Redesigning a minibinder against a DUF736 protein

The target is a DUF736 domain-containing protein from Sphingomonadaceae.

Target sequence: MQIGRFREVGSGYAGRLQTLALDVPLRLVPAQPGKEKAPDWRVHLDDNGDGPEIGSGWTHERDGGGSFIALQIDCPTLARPLRANLVPARGEADAHVLLWSRPARSKRGE

Starting binder sequence: DSEEELKRLKKLYDAAFDIMIALFNMLVDIEAYIRRQGSASPATIRRYNAIERAFDATFNRVWDLFDQMMAVNQ

In silico complex, binder last:
């Protein structure tokens, strides 16, 4: 399902996470270079550029051009990390949609 | 070899990701069709639900492959 909408803003992204229980502004800012598997993005609550960091993102580039961002958001009120994929929206330049589905049931019945 | 394993996983990841996007776009198109018609036939509902199940499975496979790529050389 779509749980958010983002636009490119400067060198990053800004948008909202929107579910039945949540309607929060988020901003993705470039992360500092790190280890090979380090995140490419930091996810912040968008409080005039001064909100707390609540997640990470990884860019995946395709051979034919285009890229997607894997997002993981976690905070103390979540029972498990929220995982979603930020992908370009069809028919609208610089617009992106945040896609989510319920995690598969654990083998151990968690 | 770790580099070969990552290359293999990346191909699977990209393919699964493409399928996930295609399935999402199909759901969007069916939703738009239902809106234009003002209703949905039982056959349309069955098709939508089947595609939604495929999207859910593929979304979870994408993240499973992501986890496998992160685990290489653990």
């Amino acid at each position: 399902m779509q749980i958010g909408r983002f636009r490119e803003v400067g060198s990053g992204y800004a948008g909202r996470l929107q579910t039945l229980a949540l309607d929060v502004p988020l901003r993705l800012v470039p992360a500092q270079p790190g280890k090979e598997k380090a995140p490419d993005w930091r996810v912040h609550l968008d409080d005039n550029g001064d909100g707390p960091e609540i997640g990470s993102g990884w860019t995946h580039e395709r051979d034919g051009g285009g890229s997607f961002i894997a997002l993981q958001i976690d905070c103390p009120t979540l029972a498990r990390p929220l995982r979603a994929n930020l992908v370009p929206a069809r028919g609208e330049a610089d617009a992106h949609v945040l896609l989510w589905s319920r995690p598969a049931r654990s083998k151990r019945g968690e | 070899d770790s580099e070969e394993e990552l290359k293999r996983l990346k191909k699977l990841y990209d393919a699964a990701f493409d399928i996930m996007i295609a399935l999402f776009n199909m759901l969007v198109d069916i939703e738009a069709y239902i809106r234009r018609q003002g209703s949905a036939s039982p056959a349309t509902i069955r098709r939508y639900n089947a595609i939604e199940r495929a999207f859910d499975a593929t979304f979870n496979r994408v993240w499973d492959l992501f986890d496998q790529m992160m685990a290489v050389n653990q």

All structures and binding outcomes here are computer predictions, not measurements.

Problem: What does F59H+W63F, in the binder's second helix, do?

Solution: Predicted binding is essentially unchanged, so the starting design remains the running best. H59 gives up phenylalanine's contact with target A84 but hydrogen bonds to target N85 and S101. The smaller F63 no longer reaches target A70 and L71, so gains and losses may cancel.

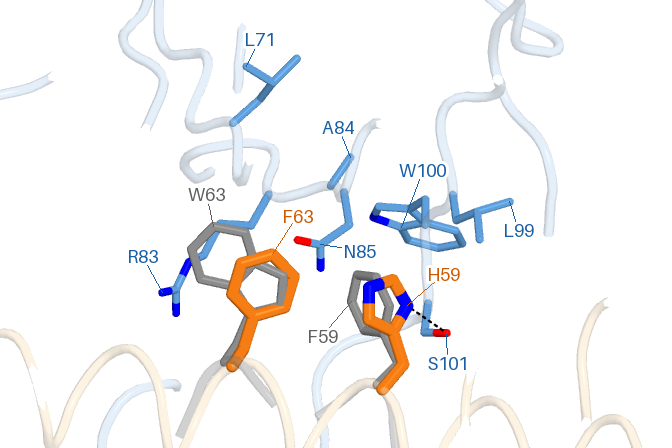
F59H+W63F near target N85 and S101, with old side chains gray, new ones orange and target residues blue. Dashes in these pictures mark polar contacts in a single prediction; the text follows the consensus of the predictions, so the two can differ.

Problem: How does F59T+W63L+D67Q fare in the same helix?

Solution: It is predicted to destabilize the complex greatly. The changes remove aromatic rings lying against target R83, A84 and W100, plus the charge that pairs with R83. The mutant cannot be placed reliably on the target, so its contacts are unknown.

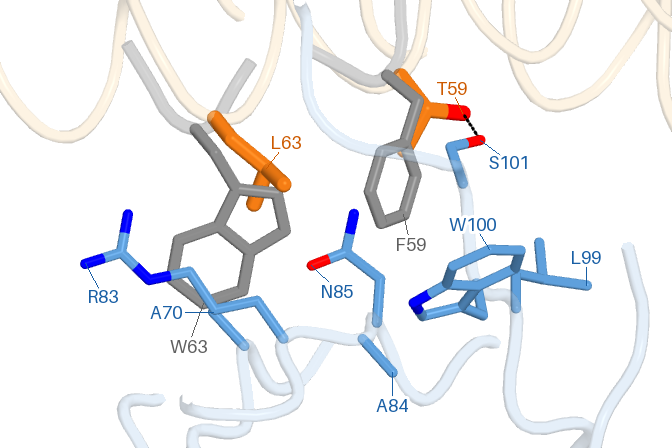
W63L and F59T with target R83, A84 and W100.

Problem: What about N25R+D56V, one change in each helix?

Solution: Predicted binding is reduced. Binder N25 hydrogen bonds to target R90, whereas R25 bonds to the backbone of target P88 and brings a probably repulsive positive charge near R90. V56 loses aspartate's hydrogen bond to target S101.

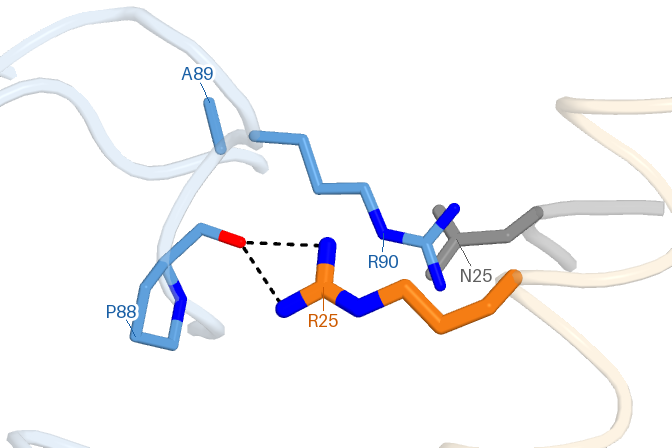
N25R beside target P88, A89 and R90.

Problem: What happens with I21L+V28L+N73P, in the first helix and the tail?

Solution: This mutant is predicted to stabilize the complex and becomes the running best, carrying all three changes forward. The contacts hardly explain why. Like their predecessors, L21 rests against target V87 and L28 grazes target R90. P73 brushes target K37, where asparagine has no lasting contact.

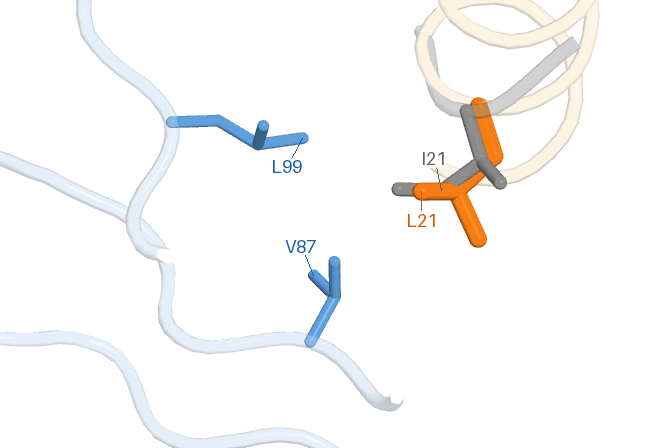
I21L with target V87 and L99.

Problem: How does the first helix respond to D18Y+F24W?

Solution: Predicted binding stays about level, and neither change is kept. Y18 still touches target R62 but forfeits aspartate's salt bridge. The larger W24 extends from target L99 to M1 and Q2, which may compensate.

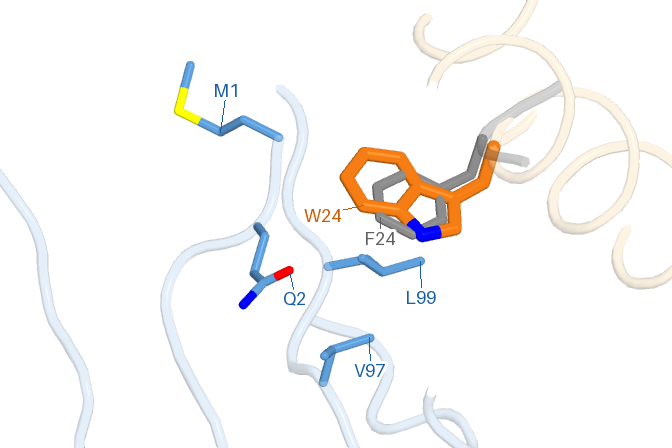
F24W among target M1, Q2 and L99.

Problem: What does F66M+M69Y do near the end of the second helix?

Solution: The pair is predicted to destabilize the complex. Binder F66 spans target W58, H60 and A70, while the flexible M66 retains only W58. Y69 adds a hydrogen bond to target E36 from a formerly marginal position, apparently too little to offset the losses.

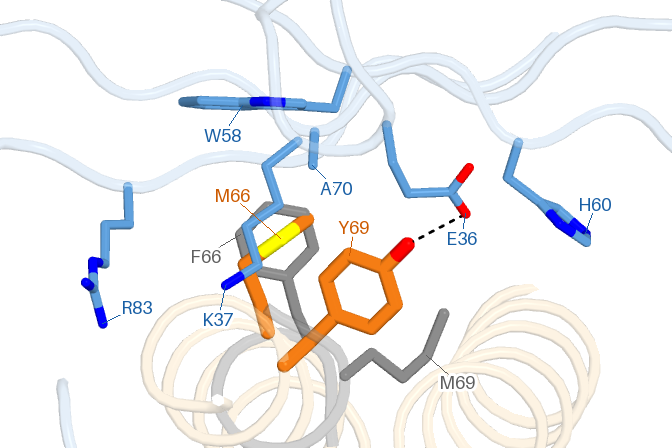
F66M+M69Y with target E36, W58, H60 and A70.

Problem: What if three binder phenylalanines become more polar, in F17Y+F24Y+F59R?

Solution: Predicted binding is sharply reduced, despite new hydrogen bonds from Y17 to target N85, Y24 to target Q2, and R59 to target N85 and S101. These bonds may not repay the cost of stripping water from polar groups, especially a charged arginine.

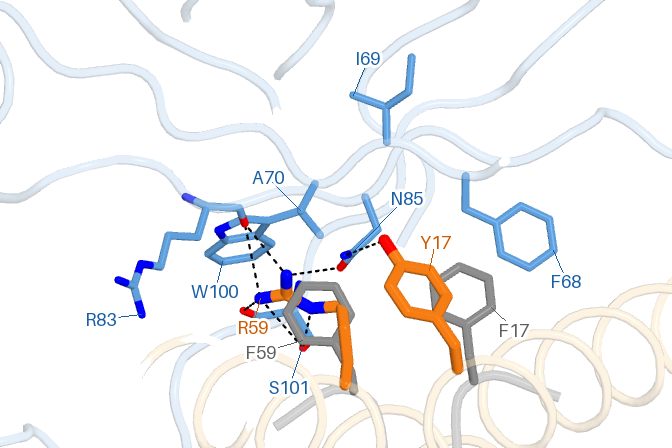
F59R and F17Y near target F68, N85 and S101.

Problem: How does N25W+P73E, in the first helix and tail, compare?

Solution: There is no clear shift in predicted binding, so the running best stands. W25 keeps asparagine's contact with target R90 and adds A89, while E73 turns a glancing touch on target K37 into a salt bridge. Extra contacts near these target loops may be worth little.

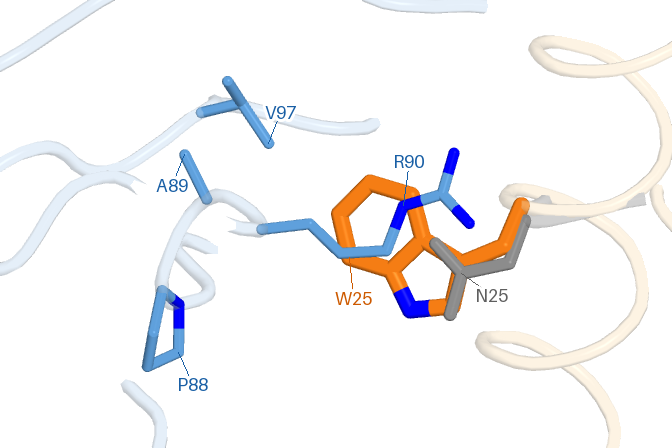
N25W beside target A89 and R90.

Problem: What comes of M20N+F66T, which puts a small polar residue in each helix?

Solution: Predicted binding is about the same, and the mutant is set aside. Position 20 lets go of target N85, and position 66 of target W58, H60 and A70. New interactions elsewhere, including a salt bridge from binder K10 to target D63, may make up the difference.

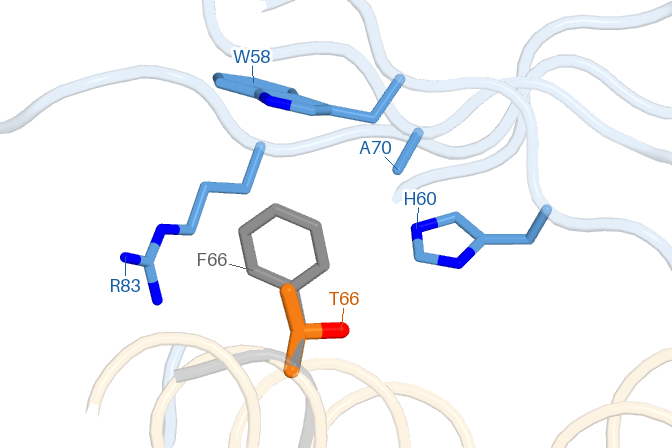
F66T with target W58, H60 and A70.

Problem: What is the effect of Y13V+L28I+D67E, spread over both helices?

Solution: Together they reduce predicted binding, though their own contacts offer no explanation. V13 still meets target H60 and F68, I28 skims target R90, and E67 keeps the salt bridge to target R83. Looser packing of binder F17 and W63 against target N85 might contribute.

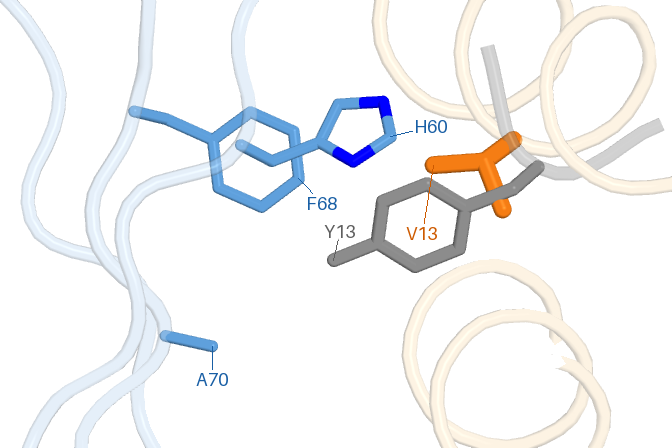
Y13V beside target H60 and F68.

Problem: Where does N25Y+W63F+F66M, also spanning both helices, leave the design?

Solution: The complex is predicted to be strongly destabilized. Y25 stays against target R90 and adds a hydrogen bond to the backbone of target P88, but F63 loses target L71, and M66 loses target H60 and A70. Trimming neighboring aromatics together may weaken the second helix's fit.

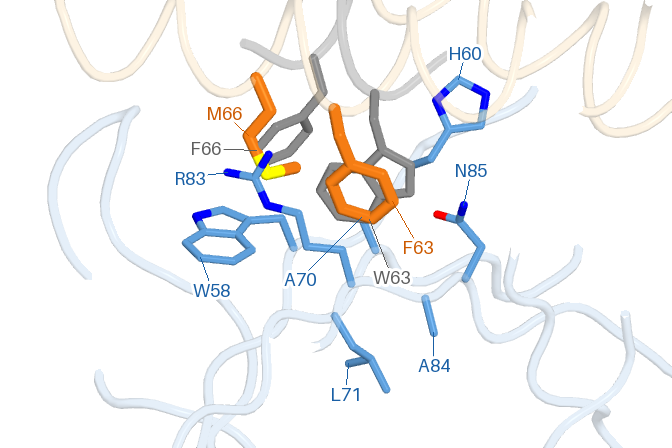
W63F and F66M with target H60, A70 and L71.

Problem: What if charges in the first helix and tail are rearranged by N25E+D29Q+Q74K?

Solution: Predicted binding is reduced. The salt bridge to target R90 moves from binder position 29 to 25, perhaps a less suitable geometry, and Q29 disengages. K74, like the glutamine it replaces, only brushes the target loop around K37.

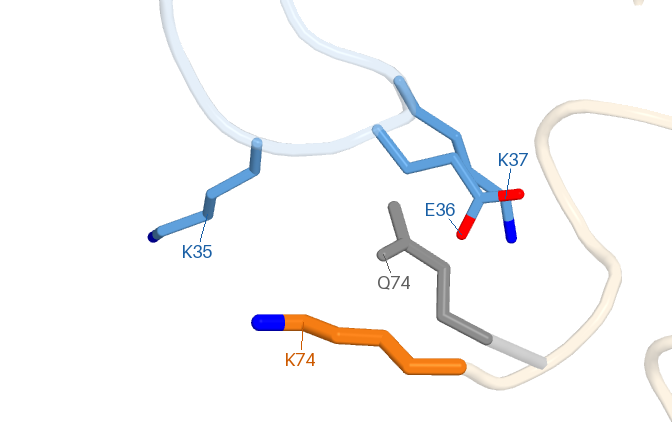
Q74K near target K35, E36 and K37.

Problem: How does D29P+Q74F behave at two of those positions?

Solution: It is predicted to destabilize the complex. F74 lies more closely against target E36 and K37 than glutamine does, but P29 loses the salt bridge to target R90. Proline also lacks the backbone hydrogen that helices rely on, so it may strain the first helix.

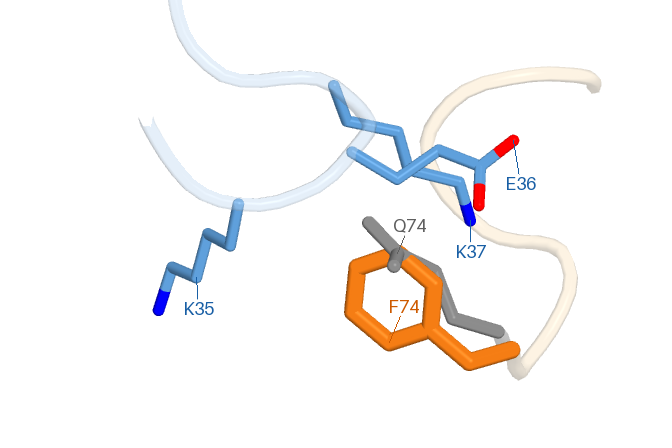
Q74F beside target E36 and K37.

Problem: What does D56E+F59V do to the second helix?

Solution: Predicted binding holds roughly steady, and neither change is adopted. E56 touches target S101 without aspartate's hydrogen bond, and V59 keeps S101 while losing target A84 and W100. A ring at position 59 therefore seems dispensable, at least in this pairing.

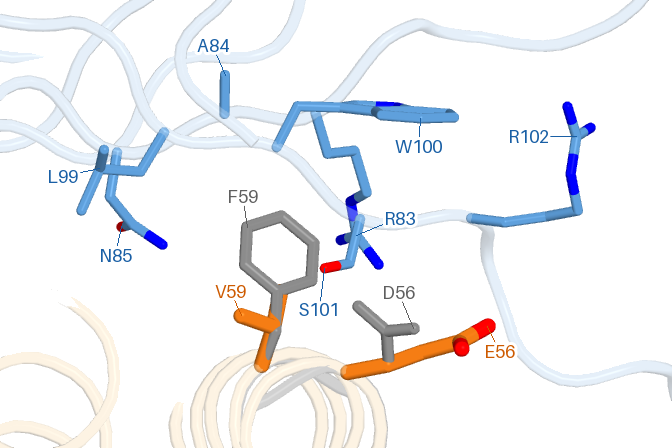
D56E+F59V with target A84, W100 and S101.

Problem: And F55W+F59S+P73Y, in the second helix and tail?

Solution: This mutant has reduced predicted binding. W55 firms up faint contacts with target M1, W100 and S101, and Y73 settles against target E36 and K37. S59 hydrogen bonds to S101 but gives up phenylalanine's packing, possibly leaving a gap that valine partly fills.

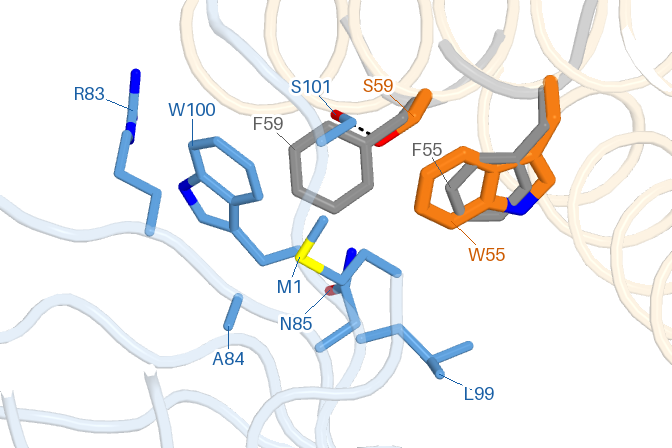
F55W and F59S near target M1, W100 and S101.

Problem: What happens when Y13W+F66A enlarges one side chain and shrinks another?

Solution: Predicted binding is greatly reduced. W13 keeps target H60 but trades F68 for T59, while A66 falls short of target W58, H60 and A70. The F66T mutant tolerates that same loss, so the bulky W13, or the combination, may be responsible.

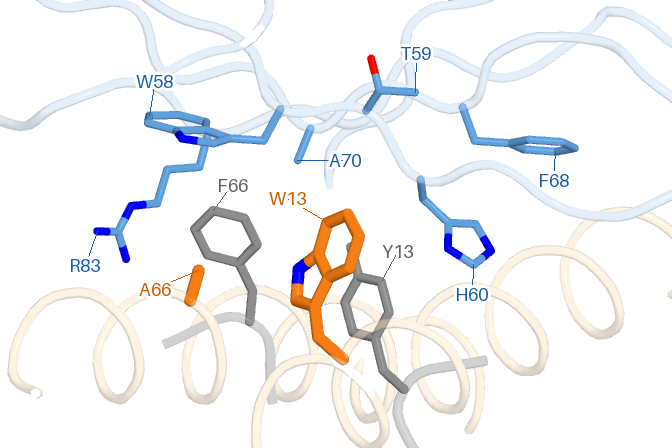
Y13W+F66A among target W58, T59, H60 and F68.

Problem: What does a histidine in each helix, Y13H+F59H, do?

Solution: Predicted binding is improved, making this the running best. H13 preserves tyrosine's contacts with target H60 and F68. H59 leaves target A84 but keeps W100, reaches L99 and hydrogen bonds to N85 and S101, so its polar ring plausibly suits this mixed surface. Binder K10 also gains a salt bridge to target D63. Neither change is tested alone, so neither can take the credit.

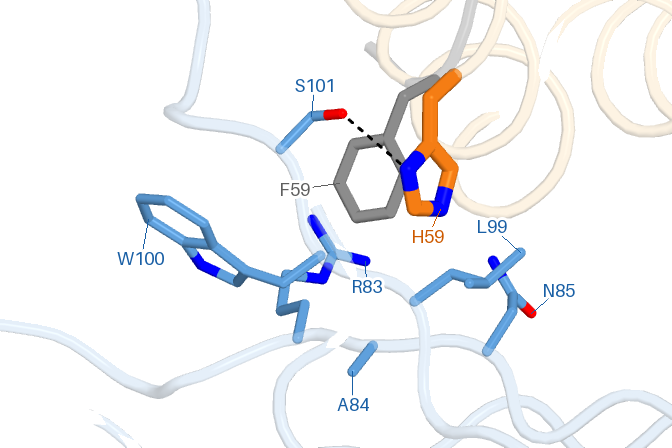
F59H with target N85, L99, W100 and S101.

The best design overall is the starting binder with Y13H+I21L+V28L+F59H+N73P, which has improved predicted binding and a confidently modelled interface.

Final binder sequence: DSEEELKRLKKLHDAAFDIMLALFNMLLDIEAYIRRQGSASPATIRRYNAIERAFDATHNRVWDLFDQMMAVPQ

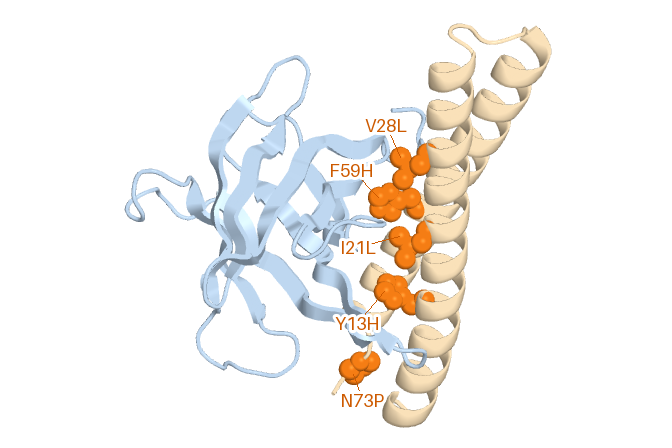
The final complex, with the target pale blue, the binder pale orange and changed side chains as orange spheres.

The predictions favor a binder that covers the target's strands with nonpolar side chains: F17, L21 and F24 over target F68, V87 and L99, and W63 and F66 around target A70. Histidine suits positions 13 and 59 when introduced together, offering a compact ring at both and hydrogen bonds at 59. Around this core, binder acids D18, D29 and D67 pair with target R62, R90 and R83, respectively, while binder K10 and N60 hydrogen bond to the target's backbone.

What to avoid is less certain, because every mutant combines changes. The predictions disfavor removing binder D29, placing a positive charge beside target R90, putting serine, threonine or arginine at position 59, and shrinking positions 63 and 66 together. Added hydrogen bonds or tail contacts do not reliably make up for such changes.